Reshaping a minibinder against an OmdA domain protein

The starting design was a minibinder of 63 residues, modelled with all three of its helices touching an OmdA domain containing protein from Bacillales. All structures and binding effects described here are model predictions, not experimental findings.

Target sequence: MVETSDPVGFIDFTDAADWESWLASHHDRREEVWLRIAKKDSGKVSVTISEALDVALSYGWIDSHRKAFNEAYYLQRYSPRRSKSPWSMVNVRKAEKLMETGRMKAPGYAEIHRAQGDGRWEAAYESQKSATIPQDLIAAFEVHEQAKQAFSQLDKTSQYAILLPLLKATSAKSRTVQLQKAITRLETIR

Starting binder sequence: MKFTKKEKKDLEVFKKQLKEAKKDGASEEELEDIHDDAMKHVFGDLDDDLFEKAEDILYDVIN

Predicted starting complex, target first:
């Protein structure tokens, strides 16, 4: 009993202005949209992936899944940012630039203000390039020598994969759980 | 279209992370967050065709 899943629908926009016009009218009444975006070097025209994200952020929306469509296009999902969704520092910096250039819209400011009010903005997690080892993990390594050795021998991507759930934990309970999981993962690496 | 040796290893890291999270009862949102973080912050520089393949590989684990 397996059903083939097809995209319910998608929208073509040839430029950012048309995408923005649609989003301005629908940002508070739609749960998602899929944009059909031209692949690099396809010879086809669509709003670019970079332009589409800027518009989405301006209205408090964000990108997520990408699906294959054909040789010339892919589908990119956009949806409202969830009320408790963590903010990456990459997206904080993008949002700050949109504010500086006068491009941020009222719904985007509203989402930023919510994130500032509940601590998500200040807690924005760093990318792989900027992340440091949290103090609680450093302390745990003092009593888990096997985990410390395993971590030190991982490449940067594998280290980041271990750190990321810990960096995103926003409660003390969640932080404790993620710390224990990190140690366990490190002690089972072969 | 071919992943490099490093990219294959990185995919296995996140496949394992998703499988463990799923076994531990992570919600669909938590699994999608792991998937999205990997795609945005680890695999973001892949060529479009390889990006789509990585997306499918990791998404199938969530299934």
């Amino acid at each position: 009993m397996v059903e083939t899943s097809d995209p319910v629908g998608f929208i073509d926009f040839t430029d950012a202005a048309d995408w923005e016009s649609w989003l301005a009218s629908h940002h508070d009444r739609r749960e998602e949209v899929w944009l059909r975006i031209a692949k690099k070097d396809s010879g086809k025209v669509s709003v670019t992936i970079s332009e589409a994200l800027d518009v989405a952020l301006s209205y408090g929306w964000i990108d997520s899944h990408r699906k294959a469509f054909n040789e010339a296009y892919y589908l990119q999902r956009y949806s409202p940012r969830r009320s408790k969704s963590p903010w990456s520092m990459v997206n904080v910096r993008k949002a700050e630039k949109l504010m500086e250039t006068g491009r941020m819209k009222a719904p985007g400011y509203a989402e930023i203000h919510r994130a500032q009010g509940d601590g998500r903005w200040e807690a924005a997690y760093e990318s792989q390039k900027s992340a440091t080892i949290p103090q609680d993990l450093i302390a745990a390594f003092e009593v888990h020598e096997q985990a410390k050795q395993a971590f030190s021998q991982l490449d940067k991507t594998s280290q980041y994969a271990i750190l990321l759930p810990l960096l995103k934990a926003t409660s003390a309970k969640s932080r404790t759980v993620q710390l224990q999981k990190a140690i366990t993962r490190l002690e089972t690496i072969r | 279209m071919k992943f490099t040796k490093k990219e294959k290893k990185d995919l296995e890291v996140f496949k394992k992370q998703l499988k463990e999270a799923k076994k531990d009862g992570a919600s669909e949102e938590e699994l999608e967050d792991i998937h999205d973080d990997a795609m945005k912050h680890v695999f973001g520089d892949l060529d479009d065709d390889l990006f789509e393949k990585a997306e499918d590989i990791l998404y199938d684990v969530i299934n």

The binder's first helix laid V13 and F14 against a helical stretch of the target bearing T157, S158 and A161. In its second helix, D37 and K40 formed salt bridges with target K168 and D63, respectively, while H41 and V42 rested on target Y160. Its third helix met the target strand running through H65, R66 and A68, and offered acidic side chains to target K39.

The first step changed E to D at position 55, in the binder's third helix. Here the substitution raised predicted binding. Glutamate had rested against target R66 and hydrogen bonded to its backbone. Aspartate, one carbon shorter, kept both interactions and added packing and a hydrogen bond with target H65, suggesting that its reach suited this strand better. D55 was carried forward.

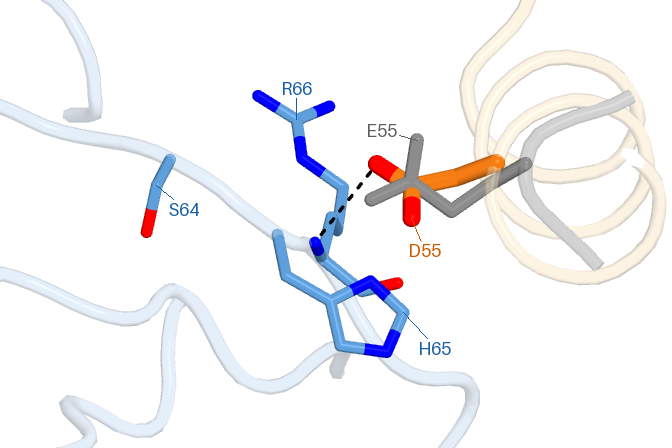
E to D at position 55, with the old side chain in gray, the new one in orange, and target S64, H65 and R66 in blue. Throughout, dashed lines are the polar contacts of just the one model drawn; the discussion ignores those that don't recur across predictions.

Next came Q to E at position 17, in the first helix. Our calculations indicated that it favored complex formation with the target. Glutamine had touched target A161 and hydrogen bonded to its backbone, whereas glutamate formed a salt bridge with target R185. The two side chains are nearly the same shape, so the gain probably came from placing a negative charge near arginine. E17 was kept.

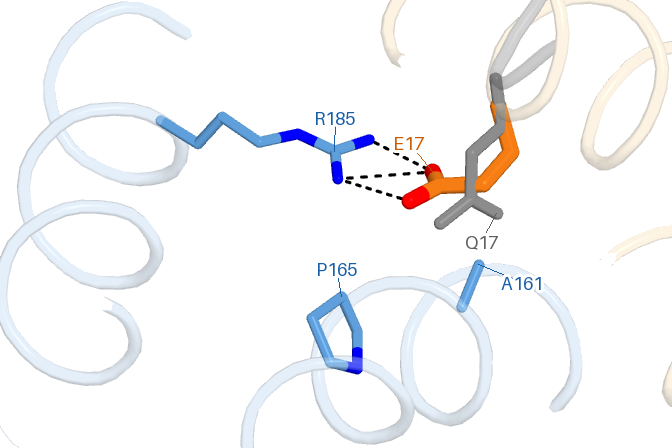
Q to E at position 17, beside target A161, P165 and R185.

The following step paired E to W at position 20, in the first helix, with D to L at position 37, in the second. Predicted affinity went up. E20 had no lasting partner by then, while tryptophan lay against target R185, a common arrangement for an aromatic ring and arginine. Leucine traded aspartate's hydrogen bond to target Y125 and salt bridge to K168 for packing against P86, S88 and K168, still touching L164. Both substitutions entered the best design so far, though this step could not separate their effects.

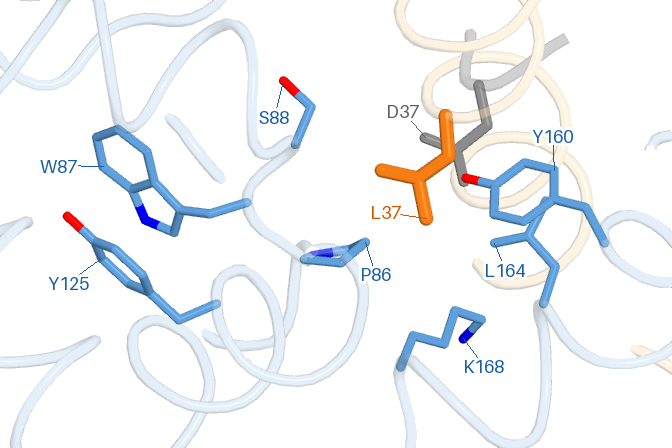
D to L at position 37, among target P86, S88, Y125, L164 and K168.

L to D at position 37 was then tried alone. This reversal lowered predicted binding. Aspartate recovered its bonds to target Y125 and K168 but gave up leucine's contacts with P86 and S88, and binder F14 lost touch with target Y160. In this setting, leucine's broader packing appeared to outweigh the polar bonds, and L37 stayed.

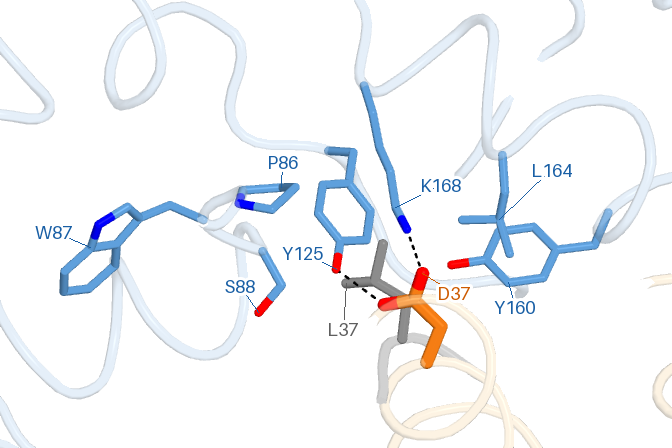
L to D at position 37, among target P86, S88, Y125, L164 and K168.

In the third helix, E to R at position 52 reversed a charge. The calculations indicated that this was roughly neutral toward complex formation. Glutamate's salt bridge with target K39 and hydrogen bond to the A68 backbone disappeared, while arginine lay along target R66, K67 and A68. The added packing may have offset the lost bonds. E52 was retained.

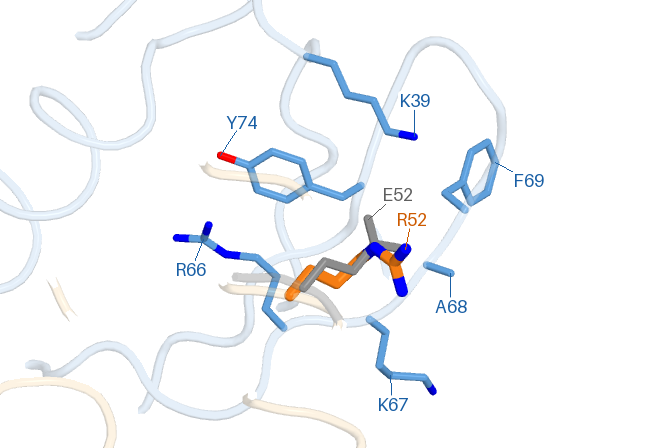
E to R at position 52, near target K39, R66, K67 and A68.

The next step changed G to D at position 44, in the loop between the second and third helices. Computed affinity went down. Neither residue held a steady contact with the target, so direct contacts did not explain the result, although binder L37 slipped away from target K168. The substitution was set aside.

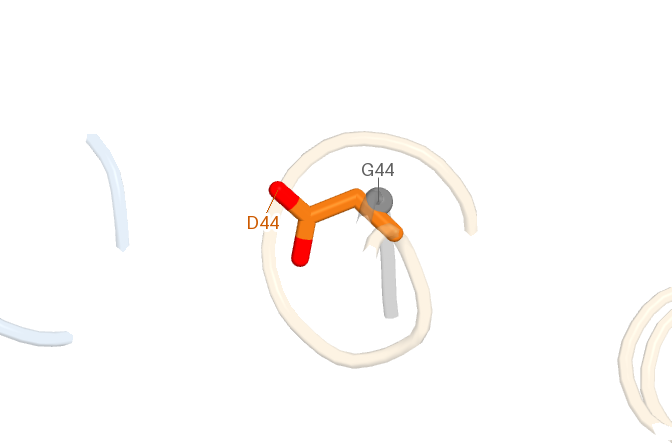
G to D at position 44, with no target residue near enough to be drawn.

K to L at position 6, in the first helix, was combined with K to Q at position 40, in the second. Here the pair sharply lowered predicted binding. Position 6 lost its hydrogen bond to target T157 and found no replacement. At position 40, glutamine hydrogen bonded to target S88 and N91 but lacked lysine's salt bridge and backbone hydrogen bond with D63. Either loss could have mattered, and both lysines were kept.

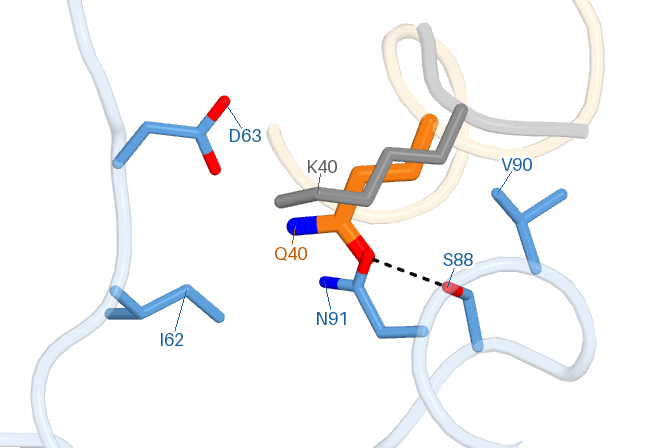
K to Q at binder position 40, near target D63, S88, V90 and N91.

Another step joined W to E at position 20 with H to V at position 41, in the second helix. Our calculations indicated that together they strongly disfavored complex formation. Glutamate let go of target R185. Histidine had touched target S88 and hydrogen bonded to Y160 and the M89 backbone, whereas valine, whose side chain cannot form such bonds, only leaned on target S127 and Y160. The cost could not be assigned to either substitution, and neither was adopted.

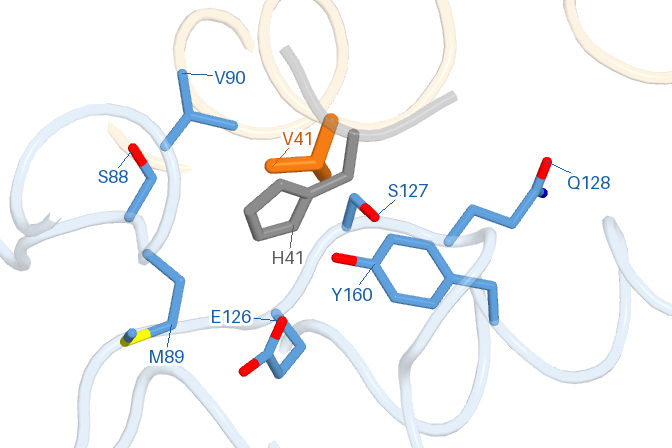
H to V at position 41, near target S88, M89, S127 and Y160.

With L to V at position 37, predicted affinity fell steeply. Valine touched target Y125 and L164 but missed P86, S88 and K168. Shorter and branched close to the backbone, it seemed to offer neither leucine's reach nor aspartate's polar bonds. The best design so far was unchanged.

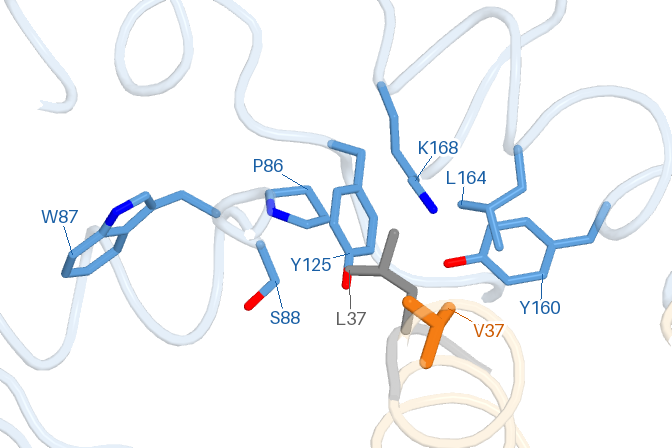
L to V at position 37, among target P86, S88, Y125, L164 and K168.

The next substitution was D to W at position 48, in the third helix. It greatly lowered predicted binding. Aspartate had formed a salt bridge with target R66, hydrogen bonded to the backbone of target K40 and touched Y74. The tryptophan variant could not be placed reliably, so its contacts were unknown. Putting a bulky ring in place of a small acid beside basic residues was a plausible cause, and D48 remained.

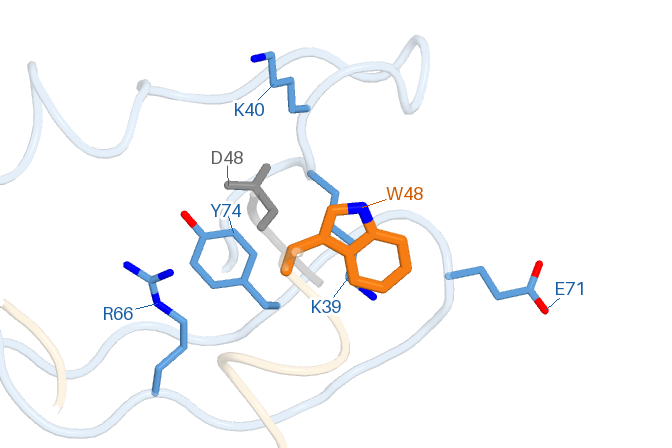
D to W at position 48, near target K39, K40, R66 and Y74.

For L to A at position 37, the calculations indicated that complex formation was strongly disfavored. Like valine, alanine reached only target Y125 and L164, and the salt bridge from binder D33 to target K168 also went. Being nonpolar was apparently not enough here without the size to fill the site. Leucine was retained.

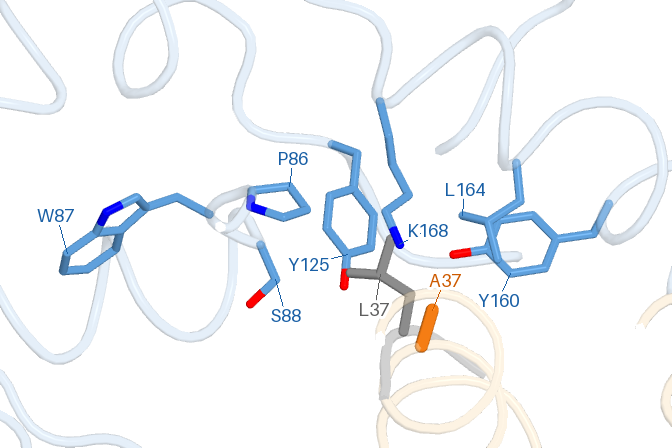
L to A at position 37, among target P86, S88, Y125, L164 and K168.

F to W at position 14, in the first helix, was then paired with L to D at position 37. Predicted affinity rose. Phenylalanine had packed against target T157, Y160 and A161. Tryptophan, larger and carrying a ring NH, hydrogen bonded to T157, kept the other contacts and extended to L164. Aspartate again bonded to target Y125 and K168. Because that same aspartate substitution had been unfavorable alone, the comparison pointed to tryptophan as the source of the gain, at least alongside D37. Both were carried forward.

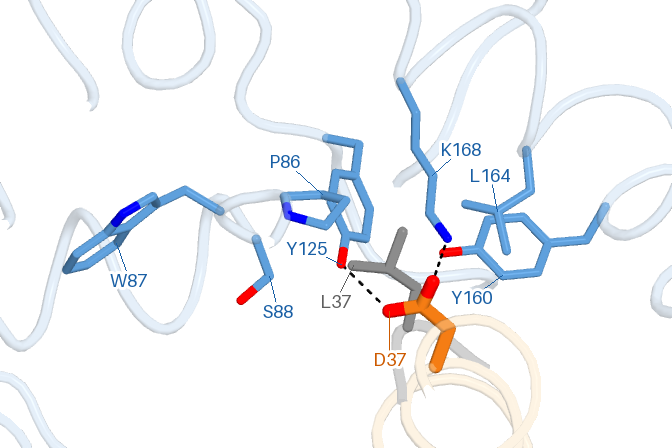
L to D at position 37, with target P86, S88, Y125, Y160, L164 and K168.

The following step combined K to N at position 16, in the first helix, with G to D at position 44. Here the substitutions raised predicted binding. Position 16 had no lasting target contact before or after, and D44 only grazed target K129, although binder H41 gained a hydrogen bond to target S127. These contacts explained little, especially as D44 alone had been unfavorable in an earlier design. Both substitutions were kept, with the credit unresolved.

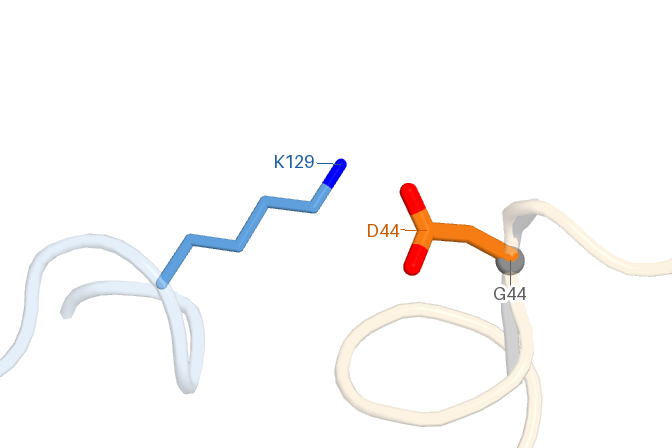
G to D at position 44, near target K129.

D to E at position 37 was next tried with H to Q at position 41. Our calculations indicated that the pair strongly disfavored complex formation. The longer acid preserved the salt bridge with target K168 but lost the hydrogen bond to Y125. Glutamine stayed against target S127 and Y160, but the hydrogen bonds to S127 and the Q128 backbone vanished. These modest swaps may have upset a precise polar geometry, and neither was kept.

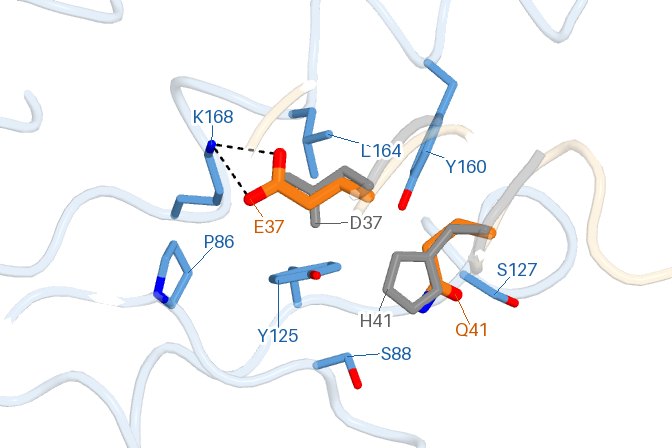
H to Q at position 41 and D to E at position 37, near target Y125, S127, Y160 and K168.

With W to L at position 20 and E to L at position 52, predicted affinity stayed about level. L20 rested on target R185 as tryptophan had. L52 lost the salt bridge with target K39 but spread from A68 onto R66, K67 and Y74, resembling the trade arginine had made there. The best design so far kept W20 and E52.

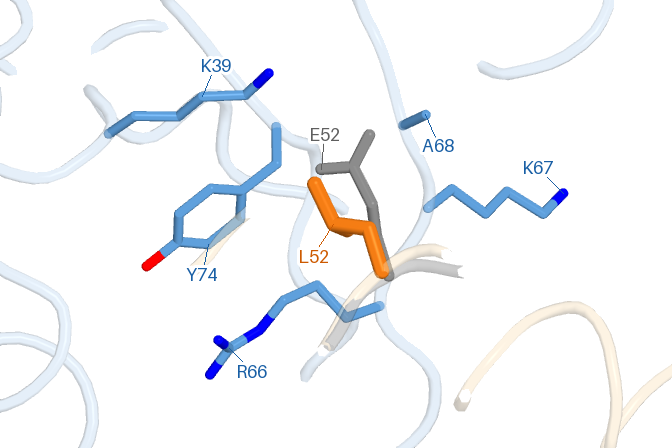
E to L at position 52, near target K39, R66, K67, A68 and Y74.

In the first helix, V to A at position 13 was paired with E to Y at position 17. Here the substitutions lowered predicted binding by a wide margin. Valine had packed against target T157 and S158, while alanine scarcely reached S158. Tyrosine lay against target A161, P165 and R185 but could not supply glutamate's salt bridge. Lost packing, lost charge or both may have been responsible, and the pair was discarded.

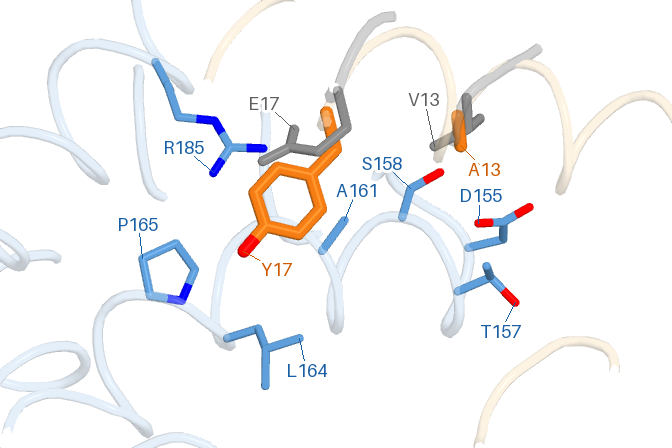
E to Y at position 17 and V to A at position 13, near target T157, S158, A161, P165 and R185.

The best design overall was the one formed when N16 and D44 were added. It differed from the start by W14, N16, E17, W20, D44 and D55, with position 37 back at its original aspartate. It was predicted to bind far better than the starting design, and its interface was modelled with confidence.

Final binder sequence: MKFTKKEKKDLEVWKNELKWAKKDGASEEELEDIHDDAMKHVFDDLDDDLFEKADDILYDVIN

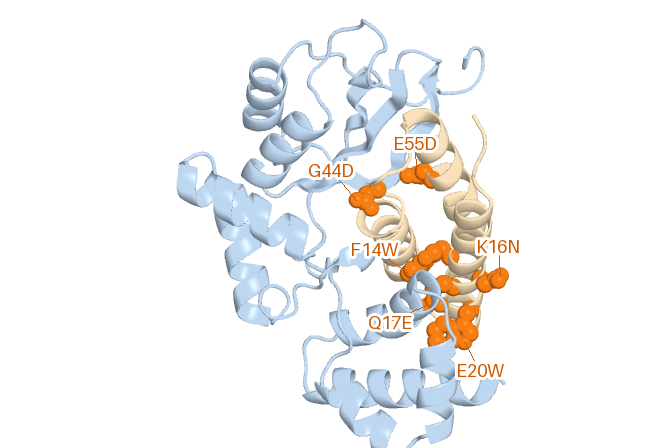
The whole final complex, with the target in pale blue, the binder in pale orange and the side chains that differ from the start as orange spheres.

Against this target, the predictions favored a packed patch around target T157, Y160, A161 and L164, flanked by complementary charges. In the binder's first helix, that meant tryptophan at position 14 and glutamate at 17, facing target R185, accompanied by valine at 13 and a sizeable nonpolar side chain at 20. In the second helix, position 37 needed either leucine's reach or, alongside W14, aspartate's bonds to target Y125 and K168. Binder K40 and H41 appeared worth preserving, although, like V13 and W20, they were changed only in pairs. In the third helix, the predictions favored aspartate at 48 and 55, near target R66 and H65, while position 52 tolerated quite different side chains.

The substitutions to avoid, by these predictions, were small nonpolar residues at position 37, a bulky ring at 48, and combinations that stripped away the polar bonds made by binder E17, K40 or H41.